# An antibody Fv against a PemK/MazF family toxin

The surface this binder covers is a patch of strands and loops, where hydrophobic side chains lie among polar groups and exposed backbone. It belongs to a PemK/MazF family toxin from a type II toxin-antitoxin system of Bacilli.

Target sequence: MKVSKGEVFNCVIGENLGHEQCDTRPVVVISSSFINCRTSTILVAPLSTNVVKKTIIKNGREREVLRFSTQVLLRPNEYNFLSAESVVKLDQLKTVSKDRLLAKLGNLDISTIKFLDKKICQYLDIE

Starting Fv: VH: QVQLVQSGAEVKKPGSSVKVSCKASGYTSDRAIVSWVRQAPGQGLEWIGGILIIADLINYNAKFQGRVTITVDKSTTTAYMELSSLRSEDTAVYFCARIEFGEEREENEVWGQGTTVTVSS VL: DIQMTQSPSSLSASVGDRVTITCKASQSIMFNLAWYQQKPGKAPKFLIYAISNRASGVPDRFSGSGSGTDFTLTISSLQPEDFATYFCQQRTKSPWTFGQGTKLEIK

Here is the predicted structure of the unmutated complex.
């Protein structure tokens, strides 16, 4: 099965970290398409509908932003495979077997993929 | 087109076990889930569990954990569901469903004809 | 468990009518929502997957929509073969759960 960076798949998640329990949920493919074709496993980031926001003051106005800087917001009006606002959880990257991938749900656009990469670099203290 | 044929109706006593088979025929995909669902008379649908065949991953509804075993014989493309310690409330029609996944977001799902299991003394 | 609540429980309609059936989830469902049709004495028939995708062989009078916790099955012009019970199902979280069903009867 061919798997490319930035693709979103429905995925069977077996093992949980921090008491997360999800039988099946979407994941974003993070690992490069070049590496993906050479391995049985891939690096993915899970999606979650548990969107937590906080209020900050910017230019004298209140603004609502994501509470966690390791998350990226995806909106259903931008991605029709989403039923609600969702976040990509970049602090929960995991390696999964390609055998756990179910239906392909869609692709993130190139600007979102680049933004995910930037956030991962920030999380890993690279640059 | 995939077709599913289930084993025949069974009458069981309380405390016994039942094993229902579900044979797939036609073109089948290794990327498939077999799901088991039951329907008590006049009631809705209740998910029992399922197996992702290619990964050999089994998931049970906790309500049935410890009483149900789901298996697949890949050589015959036959799935099995065994329910033990039967009670009168286990009387239902038991269905298998096969969900296959295509390359481009397509899902194909077919159901067996159902297997009536009656639990009575 | 994620509870799925359908409305209405039953309705009567005539051939040619447009009907809608709603399904509400007790928590947000990503996109793993399916719809089924079941006739008496028969297995459920797969209609809609991933909210809005028609299964193979399903007429285009059937459509699905929704987001968040609220989902709808629409039949744009009822045919005689459409009188049945309809179920929604979520597949996001174990256990997979069905709505209680909506019985569509001929008026």
């Amino acid at each position: 099965m061919k798997v490319s960076k930035g693709e979103v798949f429905n995925c069977v998640i077996g093992e949980n970290l921090g008491h997360e329990q999800c039988d099946t949920r979407p994941v974003v493919v993070i690992s490069s398409s070049f590496i993906n074709c050479r391995t049985s496993t891939i690096l993915v980031a899970p999606l979650s509908t548990n969107v937590v926001k906080k209020t900050i003051i910017k230019n004298g106005r209140e603004r609502e932003v994501l509470r966690f800087s390791t998350q990226v917001l995806l909106r259903p009006n931008e991605y029709n495979f989403l039923s609600a606002e969702s976040v990509v959880k970049l602090d929960q990257l995991k390696t999964v077997s390609k055998d756990r991938l179910l239906a392909k749900l869609g692709n993130l656009d190139i600007s979102t993929i680049k933004f995910l990469d930037k956030k991962i670099c920030q999380y890993l203290d690279i640059e | 087109q995939v077709q599913l044929v289930q084993s025949g109706a069974e009458v069981k006593k309380p405390g016994s076990s039942v094993k229902v088979s579900c044979k797939a025929s036609g073109y089948t995909s290794d990327r498939a889930i077999v799901s088991w669902v039951r329907q008590a008379p006049g009631q809705g649908l209740e998910w029992i569990g399922g197996i992702l065949i290619i990964a050999d991953l089994i998931n049970y509804n906790a309500k049935f954990q410890g009483r149900v075993t789901i298996t697949v014989d890949k050589s015959t493309t036959t799935a099995y569901m065994e329910l033990s310690s039967l009670r009168s409330e286990d009387t239902a029609v038991y269905f298998c469903a096969r969900i296959e996944f295509g390359e481009e977001r397509e899902e194909n799902e077919v159901w067996g004809q159902g297997t009536t299991v009656t639990v009575s003394s | 468990d994620i509870q799925m609540t359908q409305s209405p429980s039953s309705l009567s309609a005539s051939v040619g009518d447009r009907v809608t059936i709603t399904c509400k989830a007790s928590q947000s469902i990503m996109f793993n929502l399916a719809w089924y049709q079941q006739k008496p004495g028969k297995a459920p028939k797969f209609l809609i997957y991933a909210i809005s995708n028609r299964a193979s062989g399903v007429p285009d009078r059937f459509s699905g929509s929704g987001s968040g916790t609220d989902f709808t099955l629409t039949i744009s012009s009822l045919q005689p073969e459409d009188f049945a019970t309809y179920f929604c199902q979520q597949r996001t979280k174990s256990p997979w759960t069905f709505g209680q069903g909506t019985k569509l009867e001929i008026k």

Every structure and outcome here is a computed prediction, and no affinity has been measured. Binder residues are marked VH or VL, and unmarked residues belong to the target. Numbering runs sequentially along each chain. Each variant is built on the current lead, initially the starting Fv, and compared with it.

## 1. VH R31F and VH F101M

VH Arg31, in CDR-H1, rests against Met1 and hydrogen-bonds to the Leu101 backbone. VH Phe101, in CDR-H3, covers Leu102 and Ala103.

Replacing both gives a variant that scores far below the current lead. It has no reliable predicted placement on the toxin, so its contacts cannot be read, and either replacement could be responsible.

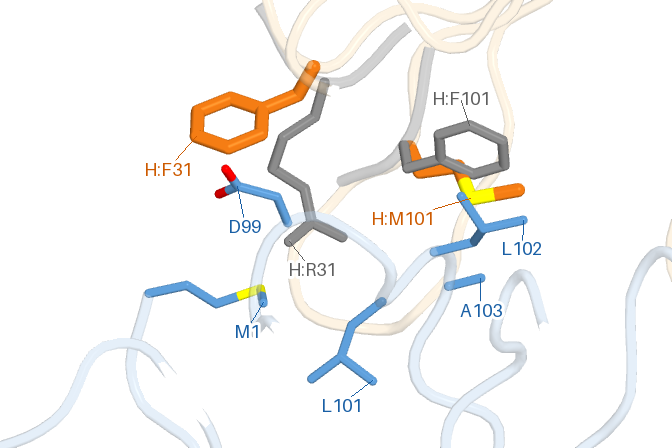
VH R31F and VH F101M are overlaid on the earlier pose near Met1, Leu101, Leu102 and Ala103, with old side chains gray, new ones orange and target residues blue. These views use one predicted model apiece and draw its polar contacts as dashes; the text follows the consensus of the predictions, so the two can differ.

## 2. VH R105P and VL K93R

VH Arg105 in CDR-H3 lies against Leu105, while VL Lys93 in CDR-L3 only grazes Asp23.

The variant scores about level with the current lead and is not kept. VH Pro105 still meets Leu105, and VL Arg93 forms a salt bridge with Asp23 but sits near the positive Arg25. Attraction and repulsion may offset each other, as may the contacts gained and lost elsewhere in VL.

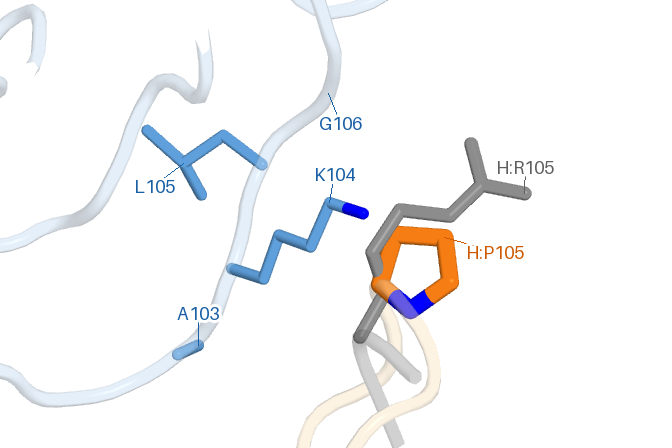
VH R105P is shown beside Ala103, Lys104 and Leu105.

## 3. VH F101V

This replacement puts a small, branched side chain where the ring of VH Phe101 meets Leu102 and Ala103.

The variant scores far below the current lead, and its position on the target becomes uncertain. Valine is hydrophobic too, so the likely problem is reach or shape. The aromatic ring offers a broad face that neither valine nor the methionine of variant 1 supplies.

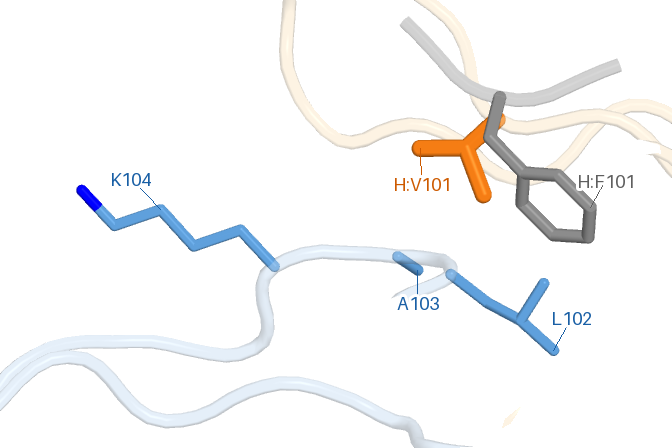
VH F101V is shown with Leu102, Ala103 and Lys104.

## 4. VH R31F and VL W96N

Phenylalanine again replaces VH Arg31, the partner of Met1 and the Leu101 backbone. Asparagine replaces VL Trp96, a CDR-L3 residue with no consistent target contact at this stage.

This pair scores far below the current lead, with no dependable binding geometry. VH R31F is a suspect because it also appears in variant 1, but the tryptophan could matter for supporting the antibody's own loops.

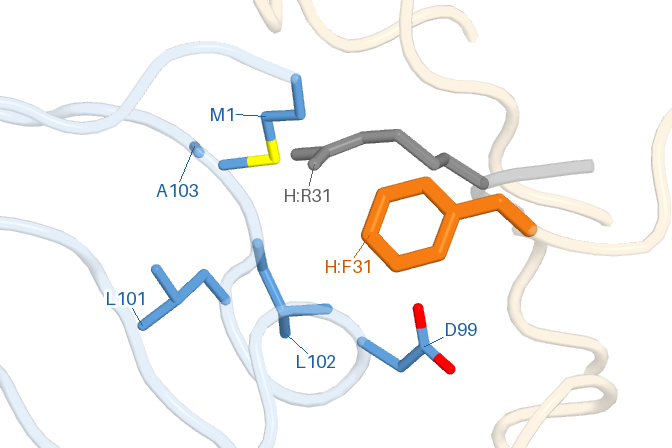
VH R31F is shown near Met1, Asp99 and Leu101.

## 5. VL F31Y and VL T92Y

VL Phe31 in CDR-L1 contacts Asn10, Pro26 and Leu105. VL Thr92 in CDR-L3 shares a backbone hydrogen bond with Thr24.

With tyrosine at both positions, the design scores far below the current lead and cannot be placed with confidence. A large ring at VL position 92 might crowd the backbone pairing, or the added hydroxyl at VL position 31 might not fit.

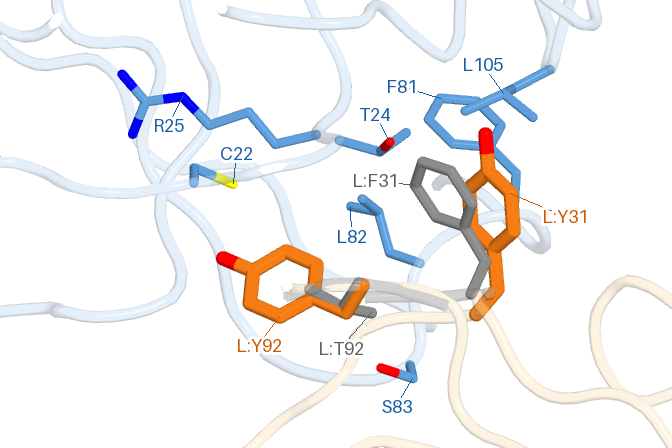
VL F31Y and VL T92Y are overlaid on the earlier pose near Thr24, Arg25, Phe81 and Leu105.

## 6. VH N59W and VL F31Q

VH Asn59 in CDR-H2, which makes no lasting target contact, becomes tryptophan. VL Phe31, against Asn10, Pro26 and Leu105, becomes glutamine.

The variant scores above the current lead, and both replacements are carried forward. VH Trp59 reaches Val12 and Cys22, VL Gln31 retains only the Pro26 contact, and VL Met30 now meets Arg25. Burying hydrophobic surface under the indole is a plausible source of the gain, although neither replacement is tested alone.

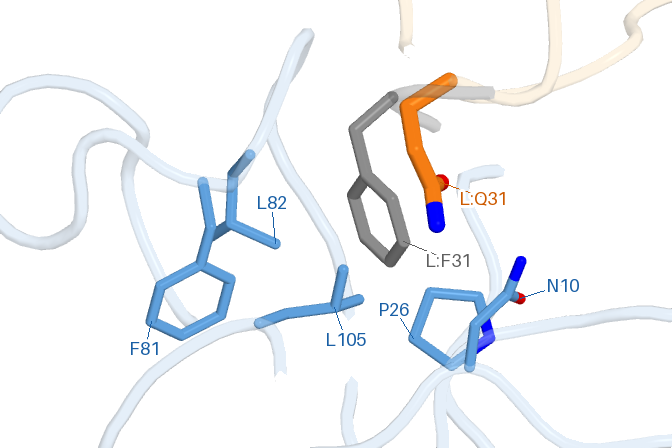
VL F31Q is shown among Asn10, Pro26, Phe81 and Leu105.

## 7. VH R31Y

In the current lead, VH Arg31 touches Met1, hydrogen-bonds to the Lys98 backbone and forms a salt bridge with Asp99.

Tyrosine in its place scores far below the current lead, leaving no trustworthy model of the complex. This single replacement strengthens the suspicion from variants 1 and 4. A rigid, neutral ring probably cannot stand in for a flexible cation that donates hydrogen bonds to backbone carbonyls.

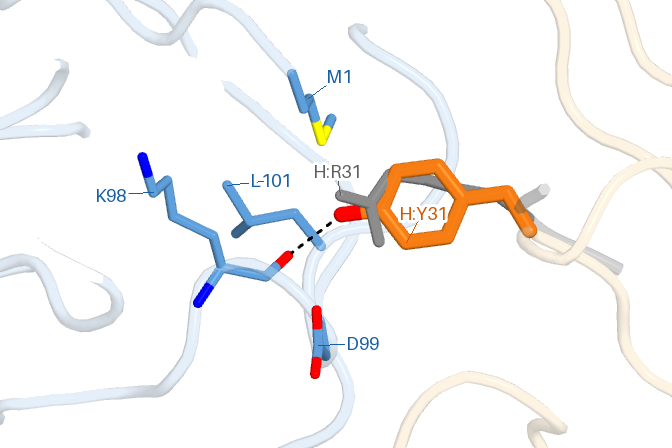
VH R31Y is shown with Met1, Lys98, Asp99 and Leu101.

## 8. VH E104R and VL S28D

Both original residues make only glancing contact: VH Glu104 in CDR-H3 with Lys104, and VL Ser28 in CDR-L1 with Thr49.

Scoring above the current lead, this variant takes its place. VL Asp28 hydrogen-bonds to Thr49, while VH Arg104 still just brushes Lys104. Elsewhere, VH Trp59 gains contact with Gln21, and VL Ser94 with Cys22. A carboxylate is a good hydrogen-bond acceptor and may explain the gain, but the charge reversal in VH could also contribute.

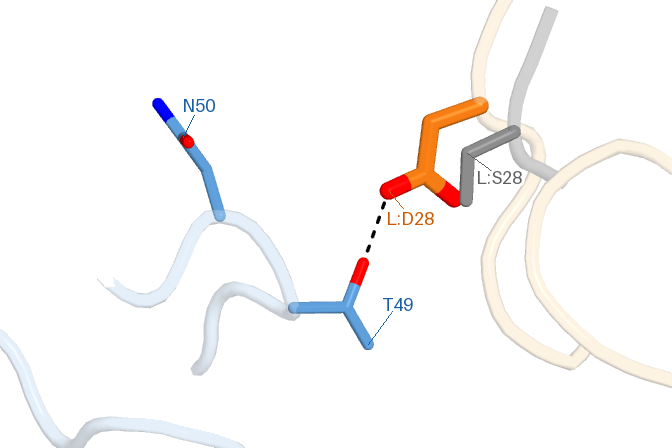
VL S28D is shown beside Thr49 and Asn50.

## 9. VL M30F

VL Met30 in CDR-L1 lies across Arg25, Pro26 and Ser48.

Phenylalanine here scores above the current lead and is kept. The ring preserves those contacts and extends to Thr49, while neighbouring VL Gln31 gains a hydrogen bond to Asn10. A flatter, stiffer side chain seems to fill this site better, even though VH Tyr60 loses contact with His19.

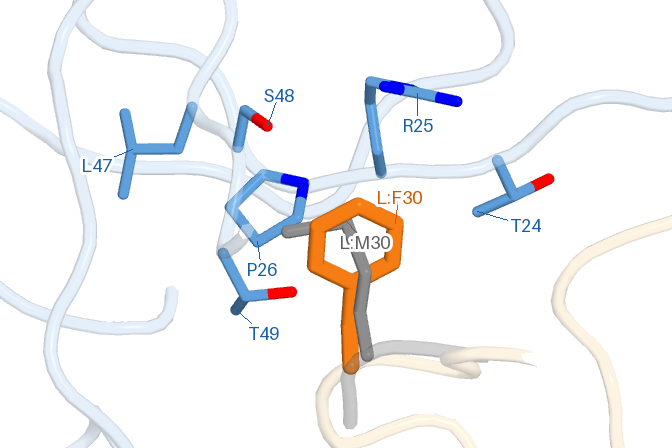
VL M30F is shown against Arg25, Pro26, Ser48 and Thr49.

## 10. VL W96D

VL Trp96, which by now touches Cys22, becomes aspartate.

The variant scores roughly the same as the current lead, so the tryptophan stays. VL Asp96 has no stable target contact, and VH Trp59 loses Glu20, but VL Ile51 meets Ser83 and the VL Ser94 backbone bonds to Gln21. These shifts may balance, and the tryptophan appears dispensable in this background.

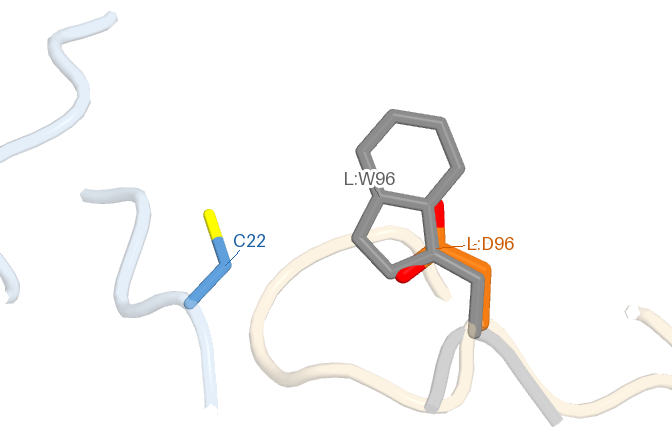
VL W96D is shown near Cys22.

## 11. VH R31A and VL Q31I

VH Arg31 contacts Met1 and bonds to the backbones of Lys98 and Leu101. VL Gln31 bonds to Asn10 and leans on Leu105.

Together the replacements score below the current lead. VH Ala31 no longer engages the target, and VL Ile31 keeps only Leu105. The lost hydrogen bonds probably outweigh new contacts from VH Leu57 to Asn16 and from VH Arg105 to the Lys104 backbone. The complex can still be modelled, hinting that aromatic bulk at VH position 31 carries a penalty of its own.

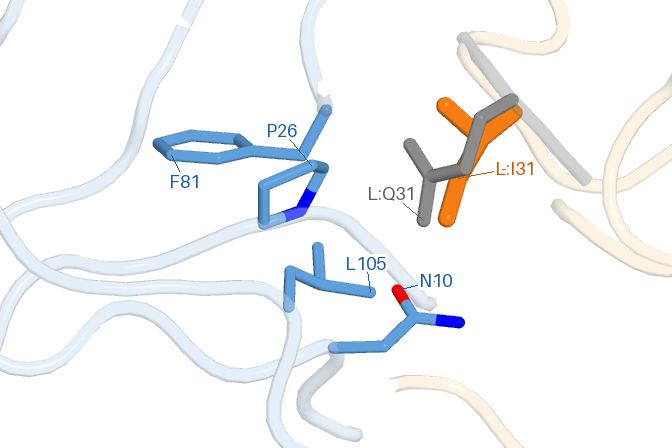
VL Q31I is shown with Asn10, Pro26, Phe81 and Leu105.

## 12. VL D28S and VL Q31F

These replacements restore starting residues. VL Asp28 both bonds to and rests against Thr49, and VL Gln31 bonds to Asn10 while touching Leu105.

The result scores below the current lead. VL Ser28 keeps a hydrogen bond to Thr49 but loses the packing. VL Phe31 touches Asn10, Pro26 and Leu105 without a hydrogen bond, and VH Trp59 loses Glu20. Aspartate and glutamine seem to suit these polar neighbours better, though their separate shares are unknown.

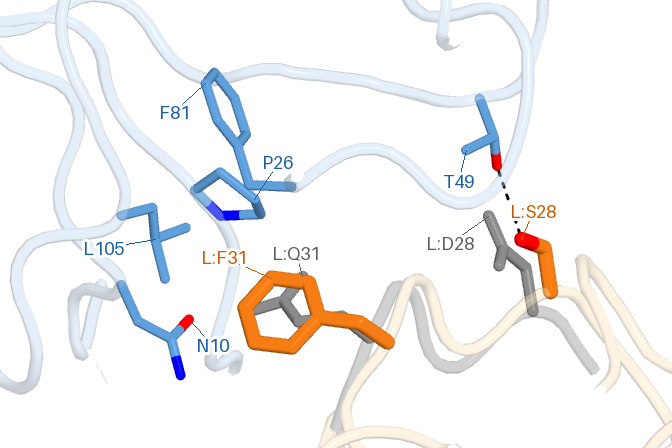
VL Q31F and VL D28S are shown with Asn10, Pro26, Thr49 and Leu105.

## 13. VL T92S

VL Thr92 pairs backbone to backbone with Thr24. Serine keeps its hydroxyl and drops its methyl group.

This variant scores above the current lead and succeeds it. The backbone pairing survives, the serine side chain also bonds to the Thr24 backbone, and VL Ile51 gains contact with Ser83. Without the methyl, the hydroxyl can probably turn toward the strand more easily. A tight space would also fit the result with tyrosine in variant 5.

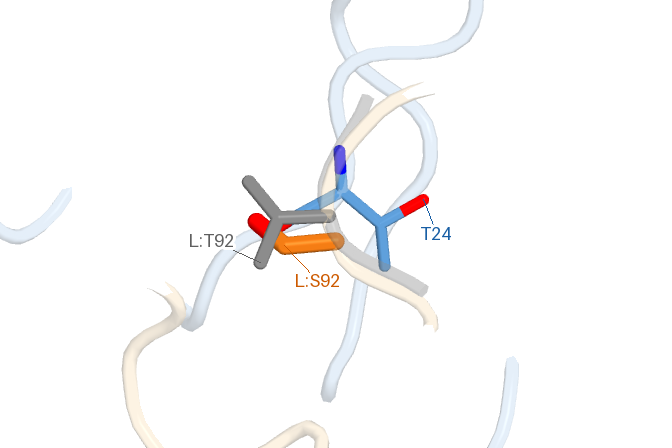
VL T92S is shown next to Thr24.

## 14. VL I51N and VL S94K

VL Ile51 in CDR-L2 sits against Ser83. VL Ser94 in CDR-L3 nestles against Cys22, bonding to that residue's backbone through both its own backbone and its hydroxyl.

The double replacement scores far below the current lead. VL Asn51 loses touch with the target, and VL Lys94 trades the Cys22 bonds for a hydrogen bond to Thr24. VH contacts with Gln21, Asn80 and Ala103 also disappear, suggesting a disturbance across the interface.

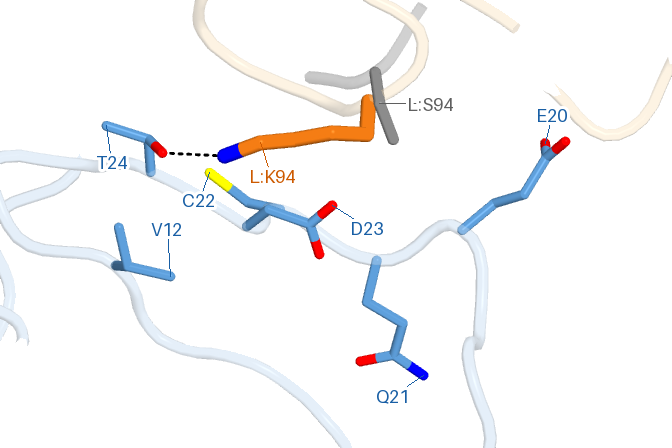
VL S94K is shown near Val12, Gln21, Cys22, Asp23 and Thr24.

## 15. VL S94K

Here lysine alone replaces VL Ser94, the hydrogen-bonding partner of Cys22.

The variant scores below the current lead. VL Lys94 only skims Val12, Cys22 and Thr24, probably because it is too long for the close backbone pairing. VL Lys93 no longer sits near Arg25, but any relief from repulsion does not compensate. The larger drop in variant 14 suggests that VL I51N adds a cost there.

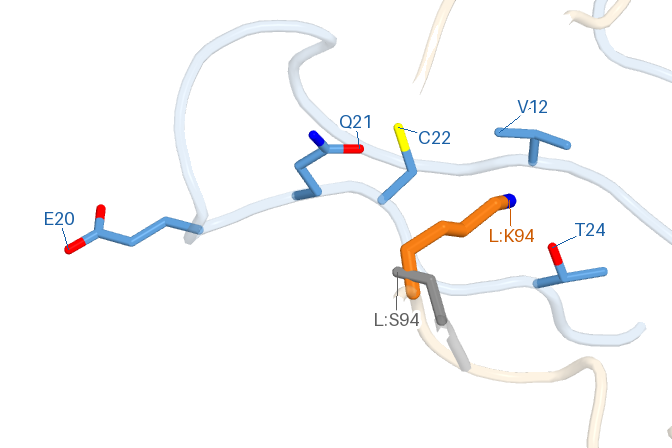
VL S94K is shown with Val12, Glu20, Gln21, Cys22 and Thr24.

## The best design and what the target wants

Variant 13 is the best overall and scores far above the starting Fv, with a confidently predicted interface. It carries VH N59W and E104R together with VL S28D, M30F, F31Q and T92S.

Final sequence: VH: QVQLVQSGAEVKKPGSSVKVSCKASGYTSDRAIVSWVRQAPGQGLEWIGGILIIADLIWYNAKFQGRVTITVDKSTTTAYMELSSLRSEDTAVYFCARIEFGERREENEVWGQGTTVTVSS VL: DIQMTQSPSSLSASVGDRVTITCKASQDIFQNLAWYQQKPGKAPKFLIYAISNRASGVPDRFSGSGSGTDFTLTISSLQPEDFATYFCQQRSKSPWTFGQGTKLEIK

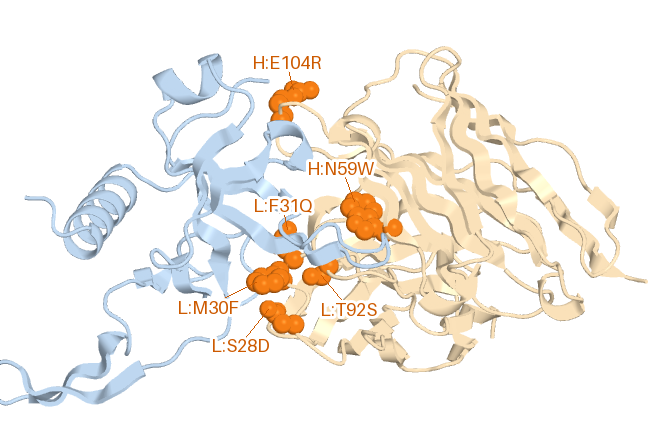
The final complex shows the target in pale blue and the binder in pale orange, with side chains that differ from the start as orange spheres.

In VH, the predictions favor arginine at position 31, reaching Met1 and the backbone around Leu101, and phenylalanine at position 101, covering Leu102 and Ala103. Tryptophan at VH position 59, over Val12, Gln21 and Cys22, also looks useful, though it arrives as part of a pair.

In VL, they favor an aromatic ring at position 30, between Pro26 and Thr49, and small hydroxyl side chains at positions 92 and 94, which bond to the backbone of the Cys22 to Thr24 strand. Paired replacements give more tentative support to VL Asp28 at Thr49, VL Gln31 at Asn10 and VL Ile51 at Ser83.

For stronger predicted binding, avoid aromatic rings at VH position 31, a small side chain at VH position 101, and long or bulky residues where CDR-L3 pairs with the target's backbone.